The binder, a 66-residue helical minibinder, covered a surface made largely of strands, with adjoining loops, on a YmaF family protein from Caloramator. Small polar side chains shared this surface with aliphatic and aromatic ones. Every structure and effect described here was predicted by computation and judged at the interface; none was measured.

Target sequence: MYHKHQFSGTSSYCEDHEHSYCSESTIGLNKTPHSHYLKGVTSFSNGHCHTFCITSEKDIQIPGGWHVHLYHGITDPFEGHTHNITGYTFSE

Starting binder sequence: SEEYLRIALAIYRRGKKEHPELFKRDSKLVLKNFGRAVFHSASKMGFSEEEIKEKEERLLEILENQ

Co-folded model of the target and the binder:
């Protein structure tokens, strides 16, 4: 079965600002173990935004047949800085 | 009610055990964004908005004190 996860969160603080993000992972098979790519563009903050593309950790199964993924990485740089993107996807 | 909290704590603690330096570096960020994932998961389980808010607040309080 193919599926994807929504994910949202707040980036780390850097250069006295932060961004939010809200996007969807790539589509994958619901096969244990599996991972997704998480791509998106942050909100505008301090006059700019960042793109990002990170790979999630393997699925973490939840009782009831749902699962989540831990993700962690950094945004693409803009004007000499990046932000950390760290959290958990929404369950699927 | 207690089962949901226990499951959420187990998920968080597993991630921390497997990625200790990540959770140390990004402790506040992970905790904040974990709360969002827990809220979304609880909504799919059919909890009311009020129950979800209470559970999320309790979960985050417990985790912030660790």
């Amino acid at each position: 079965m193919y599926h994807k996860h929504q994910f949202s969160g707040t980036s780390s603080y850097c250069e006295d600002h932060e961004h939010s993000y809200c996007s969807e992972s790539t589509i994958g098979l619901n096969k244990t173990p599996h991972s997704h790519y998480l791509k998106g563009v942050t909100s505008f903050s301090n006059g700019h935004c960042h793109t990002f593309c990170i790979t999630s950790e393997k699925d973490i199964q939840i009782p009831g047949g749902w699962h989540v993924h831990l993700y962690h990485g950094i945004t693409d740089p803009f004007e000499g800085h990046t932000h950390n993107i760290t959290g958990y996807t929404f369950s699927e | 009610s207690e089962e949901y909290l226990r499951i959420a704590l187990a998920i968080y603690r597993r991630g921390k055990k497997e990625h200790p330096e990540l959770f140390k570096r990004d402790s506040k960020l992970v905790l904040k964004n974990f709360g969002r994932a827990v809220f979304h998961s609880a909504s799919k389980m059919g909890f009311s908005e009020e129950e979800i808010k209470e559970k999320e607040e309790r979960l985050l309080e417990i985790l912030e004190n660790q």

Each mutant was made from the working design, the best up to that point, and compared with it. Swapped residues belong to the binder, and the residues they touched to the target.

## Mutant 1

The swaps were Phe23 to Leu, Asp26 to Leu, Leu29 to Gln and His40 to Leu. Phe23 had rested on Leu70 and Tyr88, Asp26 had hydrogen-bonded to Asn84 and Thr86, Leu29 had covered Ser11, Ser12, Asn84 and Thr86, and His40 had met Phe90. Predicted affinity worsened sharply. The mutant could not be placed reliably, perhaps because so many anchors changed at once.

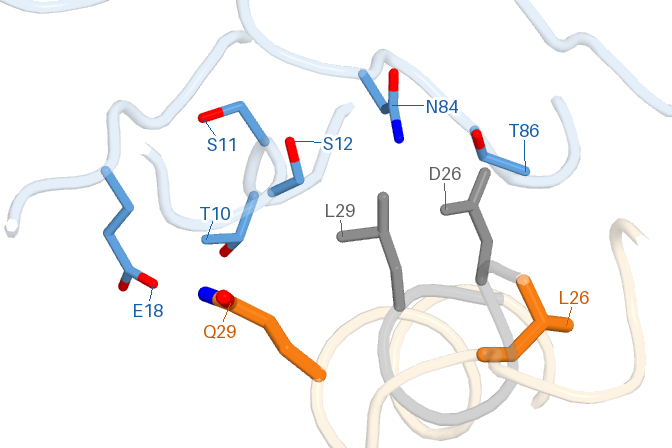
Leu29 to Gln and Asp26 to Leu are laid onto the earlier pose near target Ser12, Asn84 and Thr86, with old side chains gray, new ones orange and target residues blue. Throughout, dashed lines are the polar contacts of just the one model drawn; the text follows the consensus of the predictions, so the two can differ.

## Mutant 2

This mutant combined Gly15 to Asp, Ser41 to Ala and Met45 to Asn. Gly15 had grazed Tyr88, Ser41 had hydrogen-bonded to Ser91, and Met45 had no lasting partner. Against the working design, it lost on predicted affinity. Asp15 reached Leu70 and bonded to Tyr88, while binder Phe23 left both, suggesting crowding. Ala41 lacked the Ser91 bond, and Asn45 found no partner.

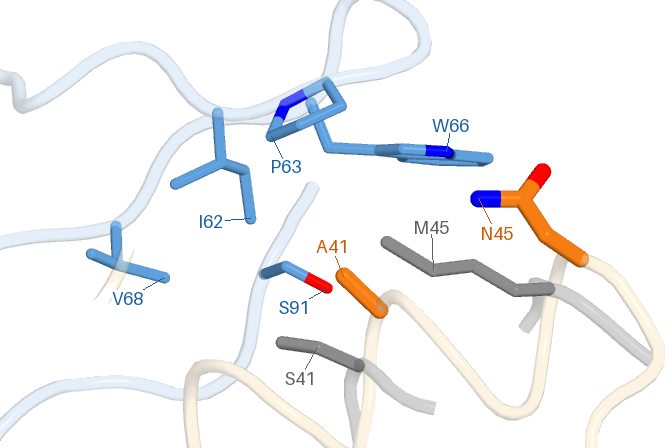
Ser41 to Ala and Met45 to Asn are shown with target Ile62, Pro63, Trp66 and Ser91.

## Mutant 3

Asn33 to Trp replaced a helix 3 residue that lay against Gly9 and hydrogen-bonded to Tyr21 and the backbones of Thr10 and Thr86. The swap seemed to diminish predicted affinity. No dependable arrangement emerged; the indole was probably too bulky so near the target's backbone.

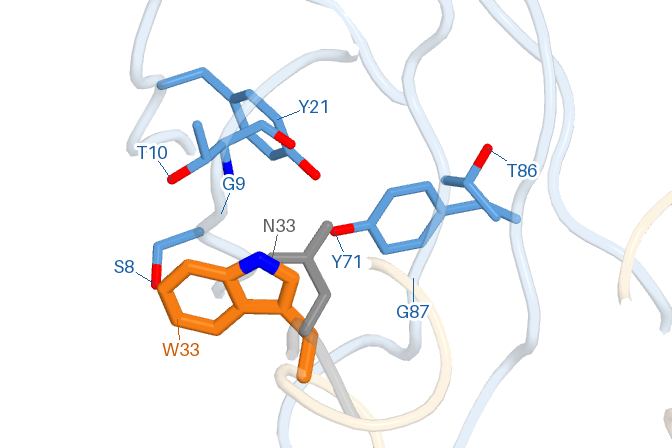
Asn33 to Trp is shown with target Gly9, Thr10, Tyr21 and Thr86.

## Mutant 4

Gly15 to Ala added a methyl group where helix 1 brushed Tyr88. It weakened modelled binding and left the pose uncertain. Alanine normally suits helices better than glycine, so the likely problem was lack of room.

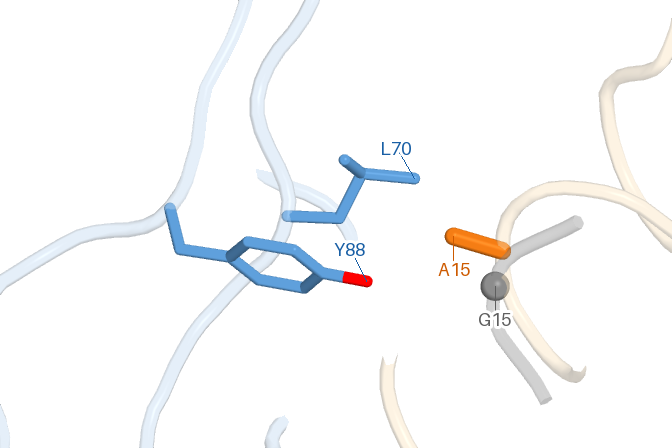
Gly15 to Ala is shown with target Leu70 and Tyr88.

## Mutant 5

The swaps were Gly15 to Ile, Leu29 to Asp, Arg36 to Ala and Ala37 to Leu. Gly15 and Ala37 had adjoined Tyr88, Leu29 had spanned Ser11, Ser12, Asn84 and Thr86, and Arg36 had hydrogen-bonded to Gly9 and Thr10. Computed affinity fell steeply, and no trustworthy pose was found. Bulk beside Tyr88, charge at position 29 and loss of the arginine could each have contributed.

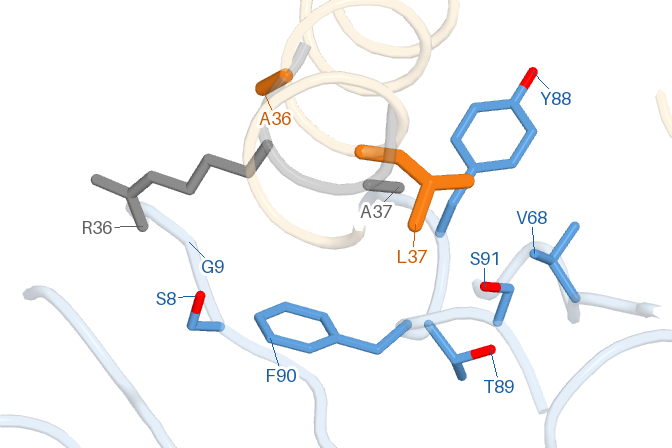
Ala37 to Leu and Arg36 to Ala are shown with target Ser8, Gly9, Tyr88 and Phe90.

## Mutant 6

Asp26 to Asn neutralized the loop residue that hydrogen-bonded to Asn84 and Thr86. The mutant roughly tied with the working design on predicted affinity. Asn26 held only Asn84, while binder Arg36 gained a bond to target Ser8. The negative charge was apparently dispensable.

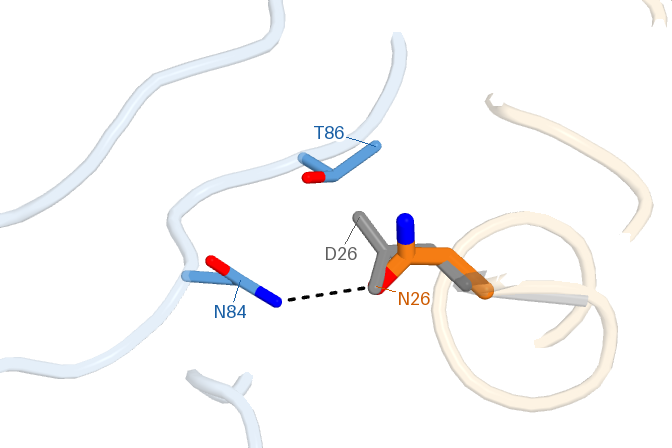
Asp26 to Asn is shown with target Asn84 and Thr86.

## Mutant 7

Asp26 to Gln put a longer neutral side chain at the same contact with Asn84 and Thr86. It appeared to enhance predicted affinity greatly, and the mutant became the working design. Gln26 lay against Asn84 and hydrogen-bonded to Thr86. Since asparagine had made little difference, the extra reach probably mattered, though the similar contacts hardly explained so large a gain.

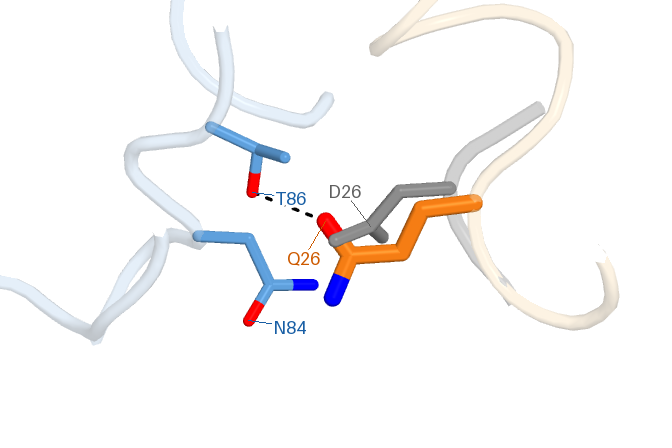
Asp26 to Gln is shown with target Asn84 and Thr86.

## Mutant 8

This mutant carried Arg14 to Met, Phe34 to Leu, Arg36 to Gln and Ser41 to Gly. Arg14 had touched Ile60 near the like-charged Lys58, Phe34 had met Tyr88, and Arg36 and Ser41 had hydrogen-bonded to Ser8 and Ser91, respectively. Modelled binding was much weaker. Met14 and Leu34 kept their nonpolar partners, but Gln36 and Gly41 made only glancing contact. Lost bonds and a more flexible helix may have outweighed any relief of charge repulsion.

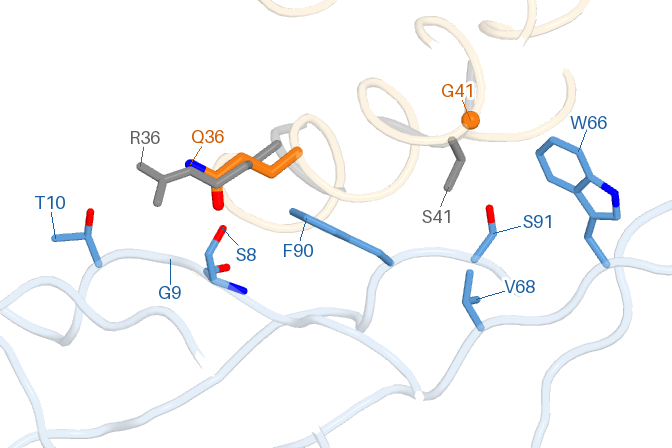
Arg36 to Gln and Ser41 to Gly are shown with target Ser8, Gly9, Phe90 and Ser91.

## Mutant 9

The swaps were Ile11 to Phe, Phe34 to Leu, Arg36 to Ser and Ala37 to Ile. Ile11, Phe34 and Ala37 had surrounded Tyr88, with Ile11 also on Ile62 and Ala37 on Phe90; Arg36 had bonded to Ser8. Predicted affinity dropped markedly. Phe11 additionally reached Ile60 and Val68, and Leu34 stayed on Tyr88, but Ser36 lost the bond and Ile37 left Phe90. Extra bulk may have unseated helix 3.

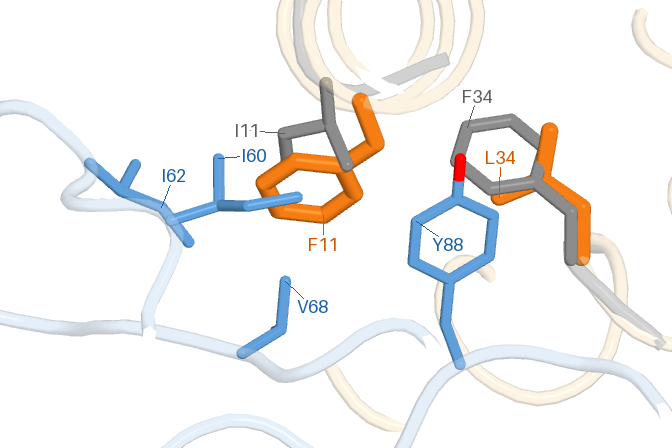
Ile11 to Phe and Phe34 to Leu are shown with target Ile60, Ile62, Val68 and Tyr88.

## Mutant 10

Ile11 to Val, Tyr12 to Gly and Phe34 to His altered residues that had all touched Tyr88, Tyr12 only lightly. The mutant lost heavily to the working design on predicted affinity. Its placement was unreliable. Glycine may have loosened helix 1, and histidine may have been too polar for this patch.

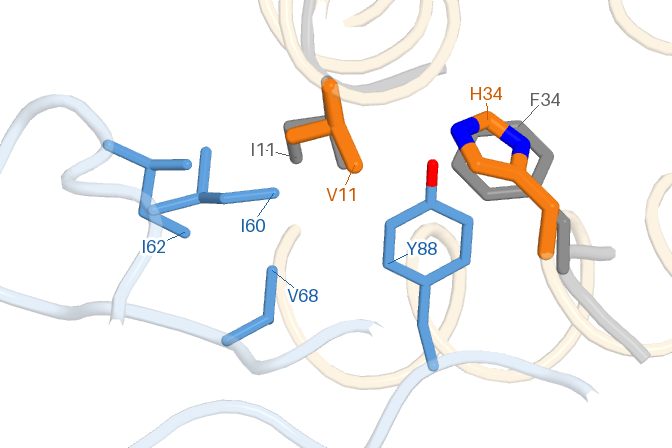
Ile11 to Val and Phe34 to His are shown with target Ile60, Ile62 and Tyr88.

## Mutant 11

Helix 1 received Tyr4 to Phe, Ile7 to Tyr, Ala8 to Met and Ile11 to Val. Tyr4 and Ala8 had no regular partners, Ile7 had skimmed Ile62, and Ile11 had met Ile62 and Tyr88. Together the swaps seemed to enhance predicted affinity, and all were carried forward. Tyr7 settled on Pro63, Met8 brushed Ile62, and Val11 added Ile60, while Phe4 remained free. Broader nonpolar coverage was a plausible cause.

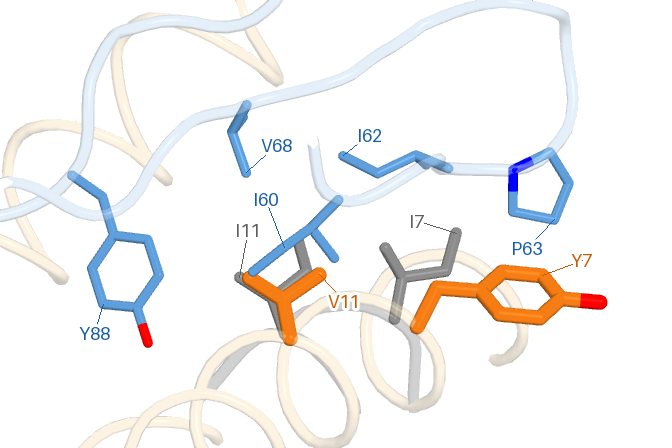
Ile11 to Val and Ile7 to Tyr are shown with target Ile60, Ile62, Pro63 and Tyr88.

## Mutant 12

The swaps were Leu22 to Arg, Phe34 to Trp, His40 to Phe and Lys44 to Tyr. Leu22 had touched His72 and Thr86, Phe34 Tyr88, and His40 Phe90. Lys44 had lain along Trp66, bonded to the Ser91 backbone and paired with Glu92. The set greatly weakened modelled binding. Trp34 and Phe40 kept their partners, but Arg22 left Thr86 and Tyr44 held nothing steadily. Losing the lysine's contacts probably contributed.

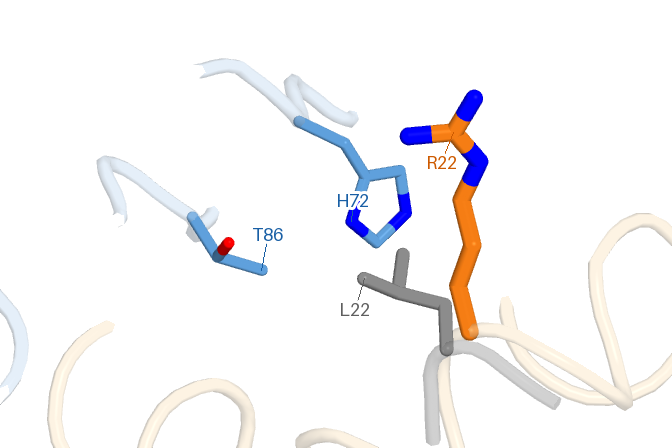
Leu22 to Arg is shown with target His72 and Thr86.

## Mutant 13

This mutant combined Asn33 to Ser, Ser41 to Ala and Met45 to Asn. Asn33 had hydrogen-bonded to Thr10, Tyr21 and Thr86, Ser41 had bonded to Ser91, and Met45 by now touched Trp66. Predicted affinity improved, and the mutant became the working design.

Ser33 sat against Gly87 and bonded to the Tyr88 backbone, Ala41 made only light contact, and Asn45 bonded to the backbones of Pro63 and Gly64. Binder Phe4 and Tyr7 also gained contacts along target Gln61 to Pro63. Smaller side chains may have let the binder reseat. The swaps at 41 and 45 had also appeared in mutant 2, so their effect likely depended on the accompanying changes.

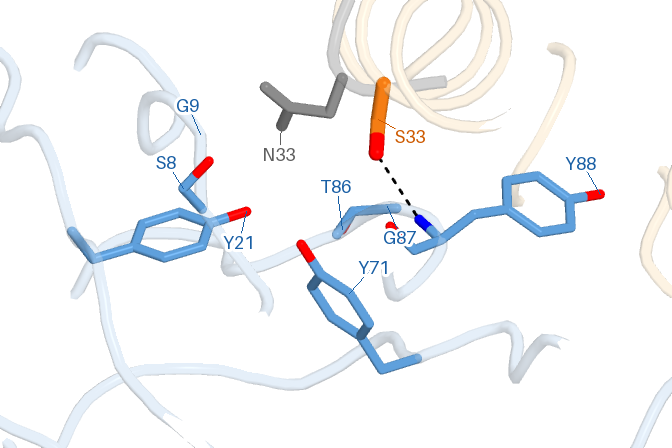
Asn33 to Ser is shown with target Gly9, Thr86, Gly87 and Tyr88.

## Mutant 14

The swaps were Leu22 to His, Gln26 to Arg and Ala41 to Tyr. Leu22 had covered His72 and Thr86, Gln26 had held Asn84 and Thr86, and Ala41 had grazed Ile62 and Ser91. On predicted affinity, the mutant fell far behind the working design. His22 bonded to Glu57, Arg26 touched His72 but lost the Thr86 bond, and Tyr41 met Trp66. Binder Phe4 and Tyr7 lost contacts along target Gln61 to Pro63, suggesting that the larger residues shifted the binder.

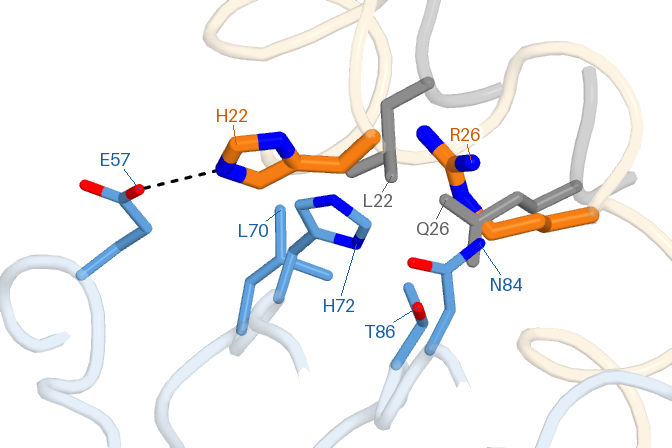
Leu22 to His and Gln26 to Arg are shown with target Glu57, His72, Asn84 and Thr86.

## Mutant 15

Helix 3 received Leu29 to Ile, Lys32 to Arg and Phe39 to Arg. Leu29 had touched Ser11, Ser12 and Thr86, Lys32 had skimmed Thr10, and Phe39 had no steady partner. The swaps appeared to enhance predicted affinity and were kept. Ile29 retained Ser12 and Thr86, and neither arginine engaged the target consistently. The contacts did not explain the gain.

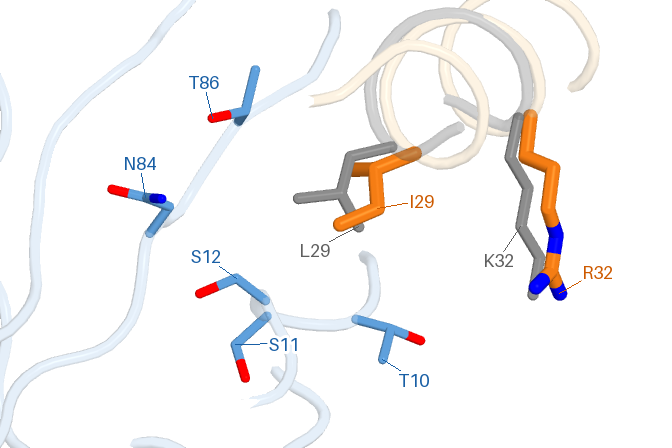
Leu29 to Ile and Lys32 to Arg are shown with target Thr10, Ser12 and Thr86.

## Mutant 16

The swaps were Phe4 to Ile, Tyr12 to Phe, Arg36 to Gln and Asn45 to Arg. Phe4 had rested on Pro63 and Tyr12 had brushed Tyr88; Arg36 had bonded to the Ser8 backbone, and Asn45 to those of Pro63 and Gly64. Modelled binding weakened severely. Phe12 changed little and Gln36 still held Ser8, but Ile4 lost contact and Arg45 moved to Trp66. Releasing the Pro63 loop was a likely cause.

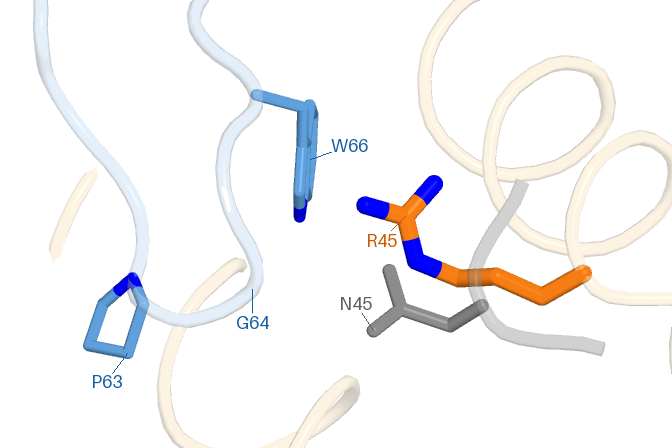
Asn45 to Arg is shown with target Pro63, Gly64 and Trp66.

## The final design and the target's preferences

The best design was mutant 15, which combined the swaps of mutants 7, 11, 13 and 15. Its interface was confidently modelled, and its predicted affinity was far above that of the start.

Final binder sequence: SEEFLRYMLAVYRRGKKEHPELFKRQSKIVLRSFGRAVRHAASKNGFSEEEIKEKEERLLEILENQ

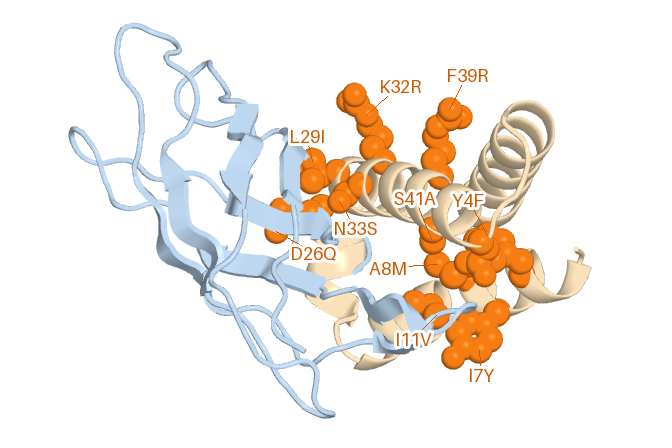
The final complex is shown with the target pale blue, the binder pale orange and side chains that differ from the start as orange spheres.

The predictions favored nonpolar cover for the target's Ile60, Ile62 and Pro63, supplied by binder Phe4, Tyr7, Met8 and Val11, and aromatic rings at binder positions 23 and 34 against target Tyr88. Around target Thr86 they favored aliphatic residues at 22 and 29 and glutamine at 26, the only swap shown to help on its own. Binder Ser33, Arg36, His40 and Asn45 supplied hydrogen bonds to the target's backbone, and Lys44 lay along target Trp66.

The clearest things to avoid were a side chain at binder position 15 and a bulky one at 33. The predictions also disfavored enlarging Ala37 or Ala41, placing polar residues at 22 or 29, and replacing Phe34 or Arg36, although those swaps were only tried alongside others.